Engineer: The binder covers a patch of helices and a short connecting loop on a bacteriocin immunity protein from Weissella. It is a nanobody, numbered sequentially along its chain.

The target is: MFKNDEKQRLLNFLEKHPMMNEQEKVIITNTINQMNNQNQDIEIFSLIKTLRQLSSKHSLSDDGRRLLTKLHRRQWIWGVLGVLPFF

The starting nanobody is: QVQLVESGGGLVQPGGSLRLSCVDSRSISGYQFMNWYRQAPGKERELVAALTGLGNAKYADSVKGRFTISRDNAKNTVYLQMRDLKPEDTAVYYCNLLKVFRGGDGPWGQGTQVTVSS

Structure prediction before any mutation:
Amino acid sequence: MFKNDEKQRLLNFLEKHPMMNEQEKVIITNTINQMNNQNQDIEIFSLIKTLRQLSSKHSLSDDGRRLLTKLHRRQWIWGVLGVLPFF
Amino acid sequence: QVQLVESGGGLVQPGGSLRLSCVDSRSISGYQFMNWYRQAPGKERELVAALTGLGNAKYADSVKGRFTISRDNAKNTVYLQMRDLKPEDTAVYYCNLLKVFRGGDGPWGQGTQVTVSS
């Protein structure tokens, strides 16, 4: 199924990468806390924007870049399927 | 209101051991991530050990094999067992709890000083 529980995917990522920097962990955790069944796509988009801002400030770790790539790829899939507009 | 209290630091000779404690006035039995950081004077705070909500421990390369993070839910305490201490381990050590389902960043305590010197 294309639409998985994105909240659970973020939790799993935190479990696998606990040595991410503090700023990244707080941002991901805040996204998880704001997610519900109606807004997962909106919250994921916001997370992508925030991670890109960290990248522009050279504050994104290798694991943070890995997460951003995974999230961008899923956003692309949703845009192709008509779930979210492409940006 | 909510405060983490770190303790167990002190002056120790190279090769010595210390066990740091981090007590949260609230329960630590929930799903949360637990971190130990250290900061030497004039340096940035660095993450040295992390314990995930599922109990997986990870360490910075500089302390791997020497430090062990653990928790005791009955005592609301997170531990950092430090062995084979070296002068470069001298720093203020801070505990931080990240509560995933209750608003992200947890409180910071005052820290506990560890000094490794002969």

How do they meet?

Analyst: All the structures, and every gain, loss or tie, are computational estimates rather than measurements. Target E15 hydrogen-bonds with binder Y31, T52 and the backbone of G53 and L54. Target P18 and M19, in the loop, lie against binder A50, K58 and L47. Target K25 hydrogen-bonds with binder N35, and target E22 forms a salt bridge with framework R45. CDR3 covers target L11, V26, T29 and I32.

Engineer: What does G53S do in CDR2?

Analyst: It ranks lower than the starting design. G53 bonds to target E15 through its backbone, whereas the serine mutant has no reliable placement on the target. Serine has the same backbone groups, so contacts alone do not explain the drop.

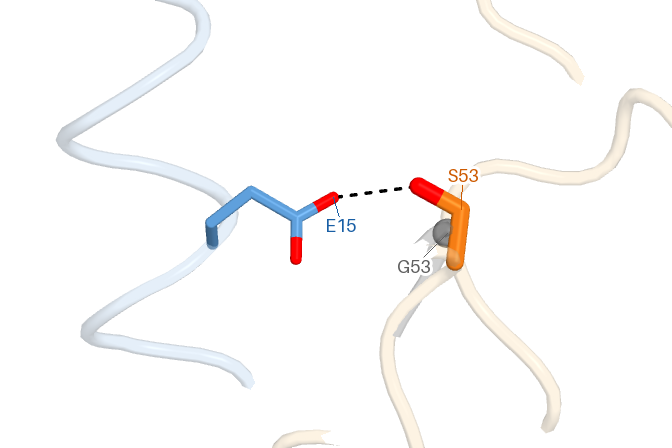
G53S beside target E15, with the old side chain in gray, the new one in orange and target residues in blue. Throughout, dashed lines are the polar contacts of just the one model drawn; the discussion ignores those that don't recur across predictions.

Engineer: And L98H/G103P, both in CDR3?

Analyst: The pair is predicted to be strongly deleterious. Binder L98 rests against target K25 and T29, while G103 grazes target N30 and N33. With a polar ring at one position and a rigid proline at the other, the binding mode becomes uncertain. Neither mutation can be singled out.

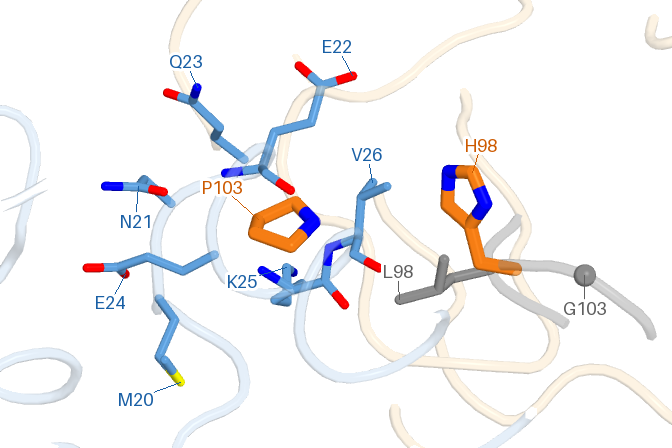
L98H/G103P laid onto the earlier design's pose, near target E22, K25 and V26.

Engineer: How does G53N/G106N fare?

Analyst: It outperforms the starting design in silico and becomes the running best. N53 keeps the backbone bond to target E15, and N106 in CDR3 just brushes target V26. The larger changes are in CDR1: binder Q32 now meets target L14 and bonds to E15 in place of Y31, while binder F33 trades E15 for target K25. Binder V100 loses its backbone bond to target N33. The new CDR1 fit may account for the gain, though neither asparagine is isolated.

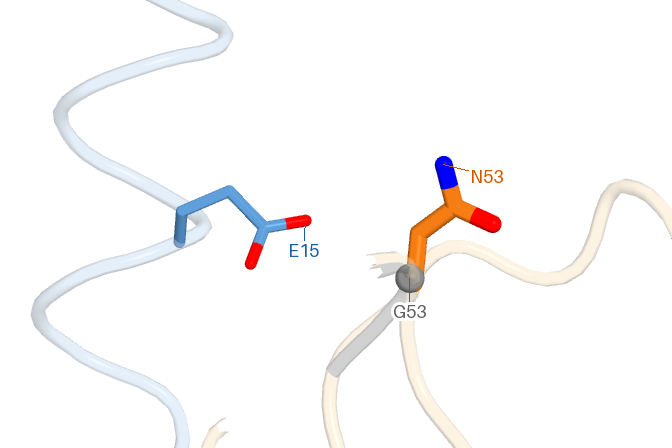
G53N next to target E15.

Engineer: With both asparagines carried forward, what about Q32I in CDR1?

Analyst: It ranks far lower than the running best, and its position on the target is unresolved. Binder Q32 both touches target L14 and hydrogen-bonds to E15. Isoleucine can offer only nonpolar contact, which may be insufficient in this background.

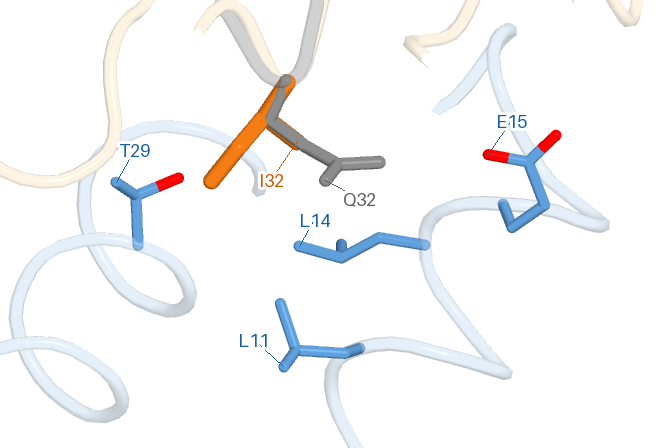
Q32I among target L11, L14, E15 and T29.

Engineer: What is the prediction for N35R/G55A?

Analyst: It is computed to be highly unfavorable, with no trustworthy complex. Binder N35 in CDR1 hydrogen-bonds to target K25, and G55 in CDR2 has no lasting contact. Arginine would put a long, positive side chain beside that lysine, a plausible cause, although the alanine may contribute.

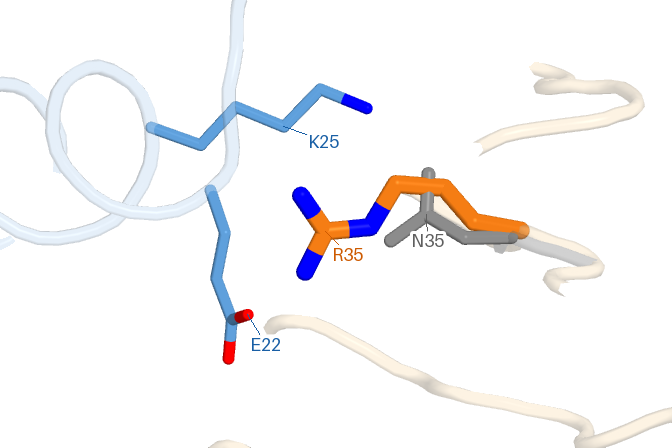
N35R laid onto the earlier design's pose, near target E22 and K25.

Engineer: How about K99G in CDR3?

Analyst: It is predicted to boost binding and becomes the running best. Lysine and glycine alike only skim target T29, but binder Q32 gains contact with T29 while V100 loses target L11. The benefit looks indirect, perhaps because glycine lets the loop settle differently.

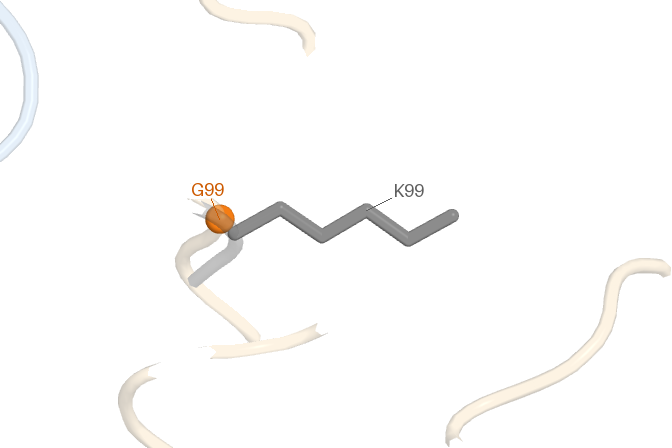
K99G, with no target residue close enough to be drawn.

Engineer: Keeping G99, what does L54G do in CDR2?

Analyst: It underperforms in silico. The backbone bond to target E15 survives, but the leucine's side-chain contact with that glutamate goes, as does the contact of binder Q32 with target T29. The leucine appears to provide useful cover for E15.

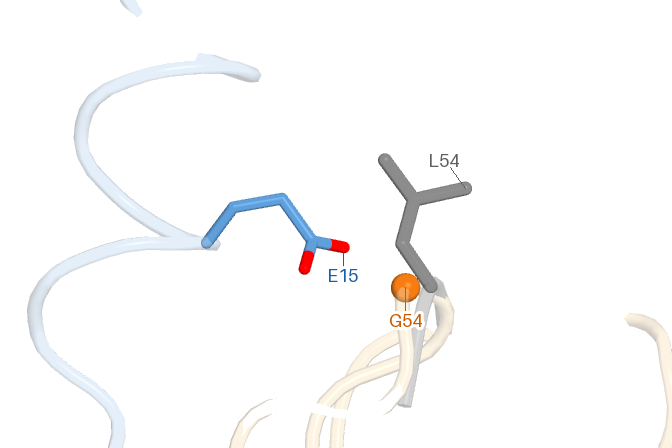
L54G beside target E15.

Engineer: And N35G/G99R?

Analyst: That mutant is predicted to diminish binding sharply, and it finds no dependable orientation. Glycine removes the amide that bonds to target K25, while arginine restores a long, positive side chain at binder position 99, near target T29. Either could be responsible.

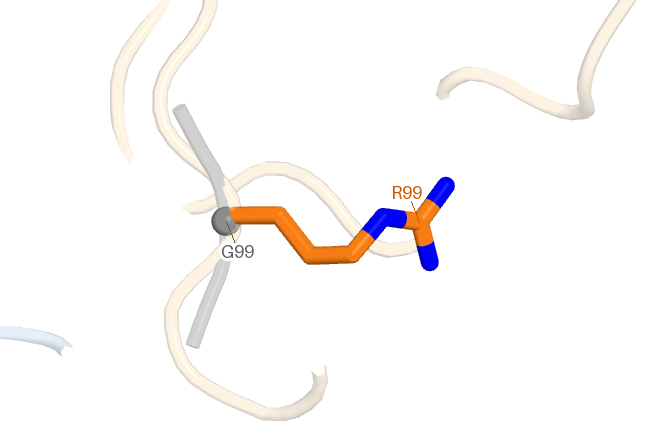
G99R, with no target residue near enough to be drawn.

Engineer: What about N35K alone?

Analyst: It ranks far below the running best, with no convincing docked structure. Asparagine can accept a hydrogen bond from target K25, whereas lysine cannot and brings a like charge. Since the arginine and glycine mutants also lack that acceptor, a compact, neutral hydrogen-bond partner seems to suit this spot.

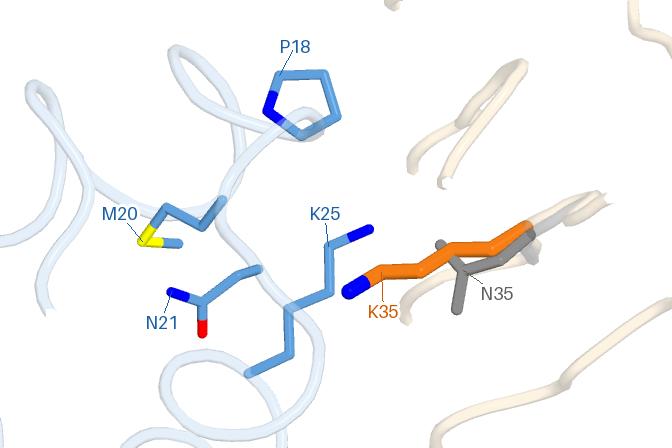
N35K laid onto the earlier design's pose, near target P18, M20, N21 and K25.

Engineer: How does T52R come out in CDR2?

Analyst: It is predicted to be severely deleterious. Binder T52 bonds to target E15 and nestles against both E15 and P18, but the arginine mutant cannot be placed with confidence. Although its charge complements glutamate, arginine is probably too long for a space that threonine fits.

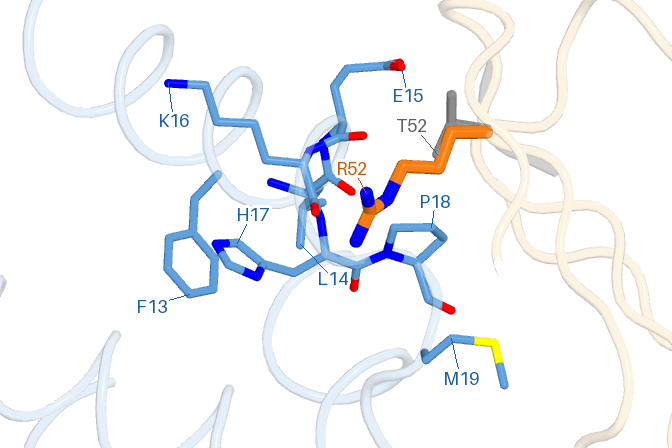
T52R laid onto the earlier design's pose, near target L14, E15, K16 and P18.

Engineer: What happens with L54Y?

Analyst: It underperforms by a wide margin in silico. Tyrosine keeps both the backbone bond and the side-chain contact with target E15. Elsewhere, binder N53 loses its bond to E15, R45 its salt bridge to target E22, and Q32 its contact with target T29. The ring may shift the whole binder, so leucine seems a better size than either tyrosine or glycine.

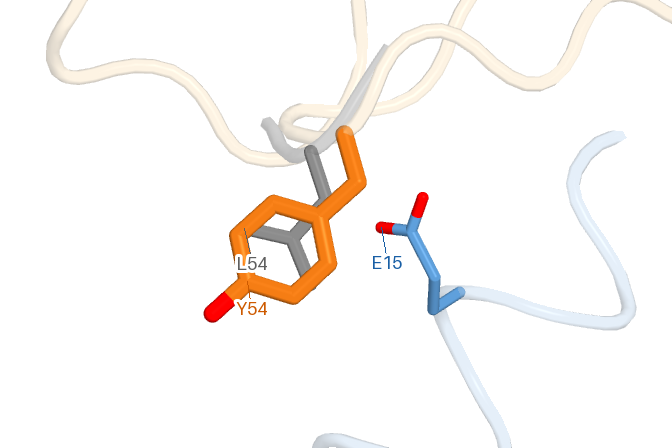
L54Y against target E15.

Engineer: What about K58G/G103P, across CDR2 and CDR3?

Analyst: The pair is computed to be favorable and becomes the running best. Binder K58 bonds to the backbone of target K16 and lies over P18 and M19, while glycine merely grazes the latter two. P103 turns a glancing touch on target N33 into real contact. Framework Y37 gains contact with target E22, and binder Q32 lets go of T29. Proline may steady CDR3, but the credit belongs to the pair, especially as G103P also appears in the much lower-ranked mutant with L98H.

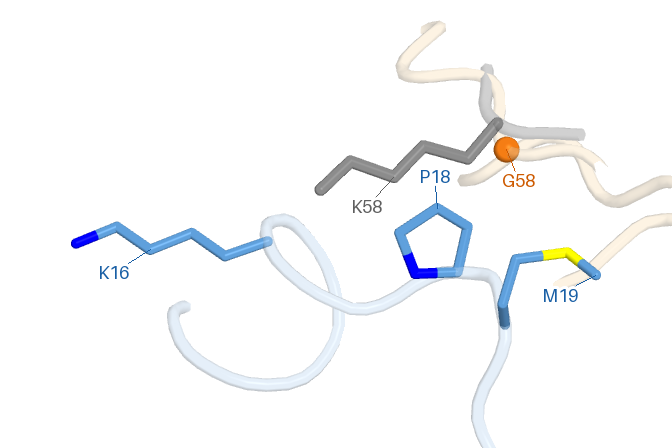
K58G near target K16, P18 and M19.

Engineer: On that background, what does Y59W do?

Analyst: It is predicted to be neutral, so the tyrosine stays. Either ring at this CDR2 position only brushes target M19, so the larger one seems to have little to engage.

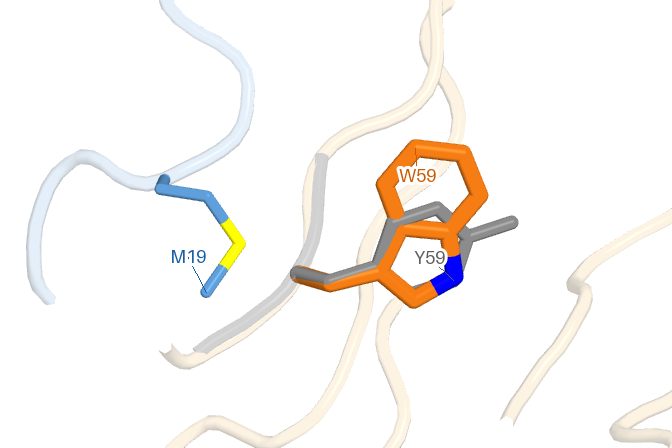
Y59W near target M19.

Engineer: And Q32I/L98H together?

Analyst: They rank about level with the running best and are not kept. Binder I32 gives up the hydrogen bond to target E15 but lies against L11, L14 and E15. H98 retains target K25 and V26 while losing T29. Binder N35 gains packing with K25, T52 bonds to the E15 backbone, and the F101 backbone bonds to target N33, while binder N56 loses a bond to E15. These exchanges may cancel out. Both mutations appear in far lower-ranked mutants earlier, so their effects evidently depend on the surrounding sequence.

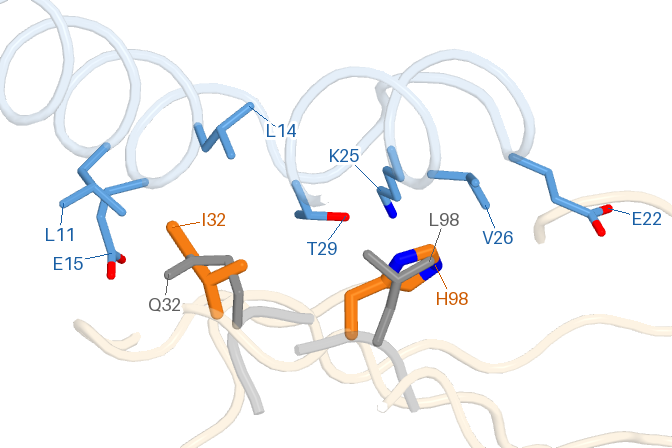
Q32I/L98H with target L11, L14, E15, E22, K25, V26 and T29.

Engineer: How does M34Y/A57P compare?

Analyst: It is computed to make no real difference, and the running best stands. Binder position 34 in CDR1 has no steady hold on the target with either side chain, and position 57 in CDR2 only skims target P18 as alanine or proline. That fits a neutral result.

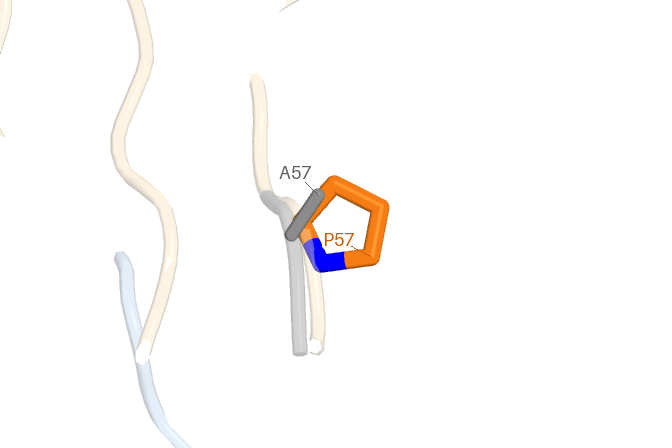
A57P, with no target residue close enough to be drawn.

Engineer: What about F33W/G58P?

Analyst: It is predicted to diminish binding greatly, leaving no well-defined complex. Binder F33 sits among target L14, P18, K25 and T29, where tryptophan may be too bulky. Proline could also strain CDR2 beside target P18 and M19, and the two effects cannot be separated.

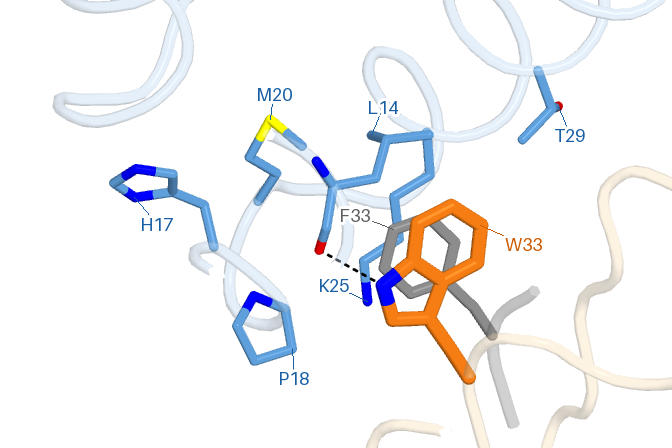
F33W surrounded by target L14, H17, P18, M20, K25 and T29.

Engineer: And Y59W/L98F?

Analyst: It ranks lower. W59 still just brushes target M19, and F98 keeps the leucine's contacts with target K25, V26 and T29. However, binder Q32 loses target L14 and E15, and binder F33 loses T29. Since Y59W alone is neutral, L98F is the likely cause, perhaps because its ring nudges CDR1 aside.

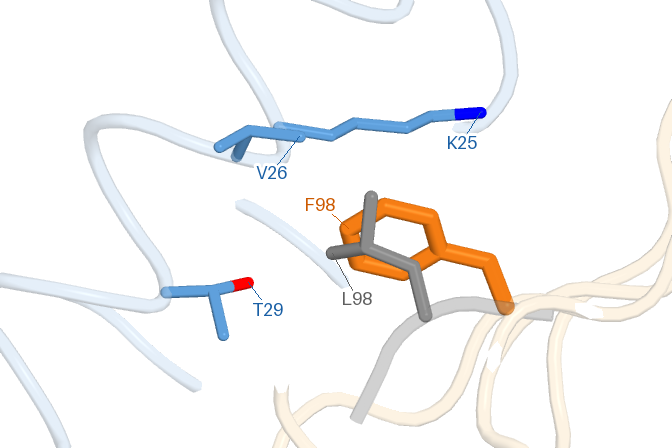
L98F against target K25, V26 and T29.

Engineer: How does T52S/N106A fare?

Analyst: It is computed to be unfavorable. Serine stays against target E15 and bonds to its backbone, but loses threonine's contact with target P18. Binder F33 also loses target T29. Neither asparagine nor alanine at binder position 106 has a steady contact here, which points toward the missing threonine methyl without isolating it.

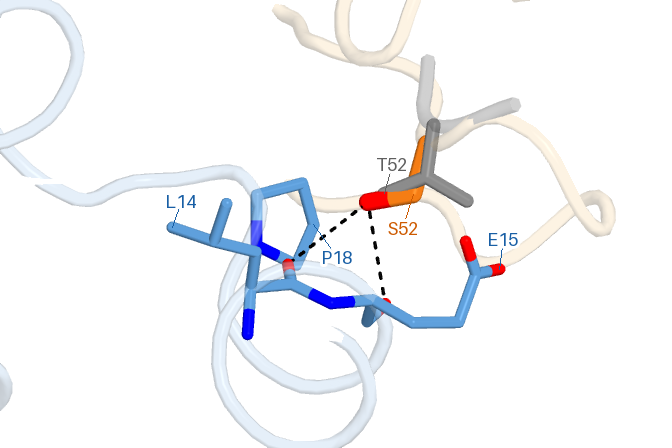
T52S with target L14, E15 and P18.

Engineer: Which design is best overall?

Analyst: The one carrying G53N/K58G/K99G/G103P/G106N. It ranks far higher than the start, though its predicted interface is only moderately confident.

Its sequence is: QVQLVESGGGLVQPGGSLRLSCVDSRSISGYQFMNWYRQAPGKERELVAALTNLGNAGYADSVKGRFTISRDNAKNTVYLQMRDLKPEDTAVYYCNLLGVFRPGDNPWGQGTQVTVSS

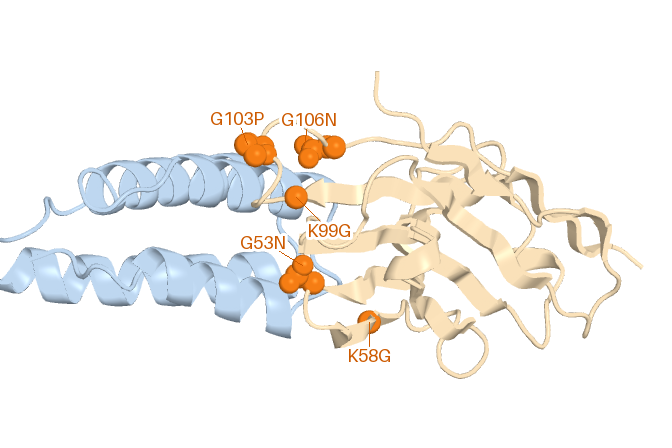
The final complex, with the target in pale blue, the binder in pale orange and side chains that differ from the start as orange spheres.

Engineer: What does this target want from a binder?

Analyst: The predictions favor surrounding target E15 with neutral hydrogen-bond partners: binder Q32, T52, N56 and the backbone of N53 and L54. Position 52 suits a small, branched side chain that also reaches target P18, and position 54 a medium aliphatic one. Target K25 is best met by the amide of binder N35, and target E22 by framework R45, with Y37 and W108 alongside.

Nonpolar contact supplies the rest. Binder F33 and L98 cover the surface around target K25 and T29, V100 reaches target I32, F101 meets L11, and A50 and L47 lie against P18 and M19. The predictions also favor glycine at binder position 99, and G58 together with P103.

They disfavor positive side chains at binder positions 35 and 52, a stripped-down position 54, and aromatic bulk at 54 and probably at 33 and 98. Mutations at 32 and 98 need to be judged in context, because the same substitution can rank very differently as the sequence around it changes.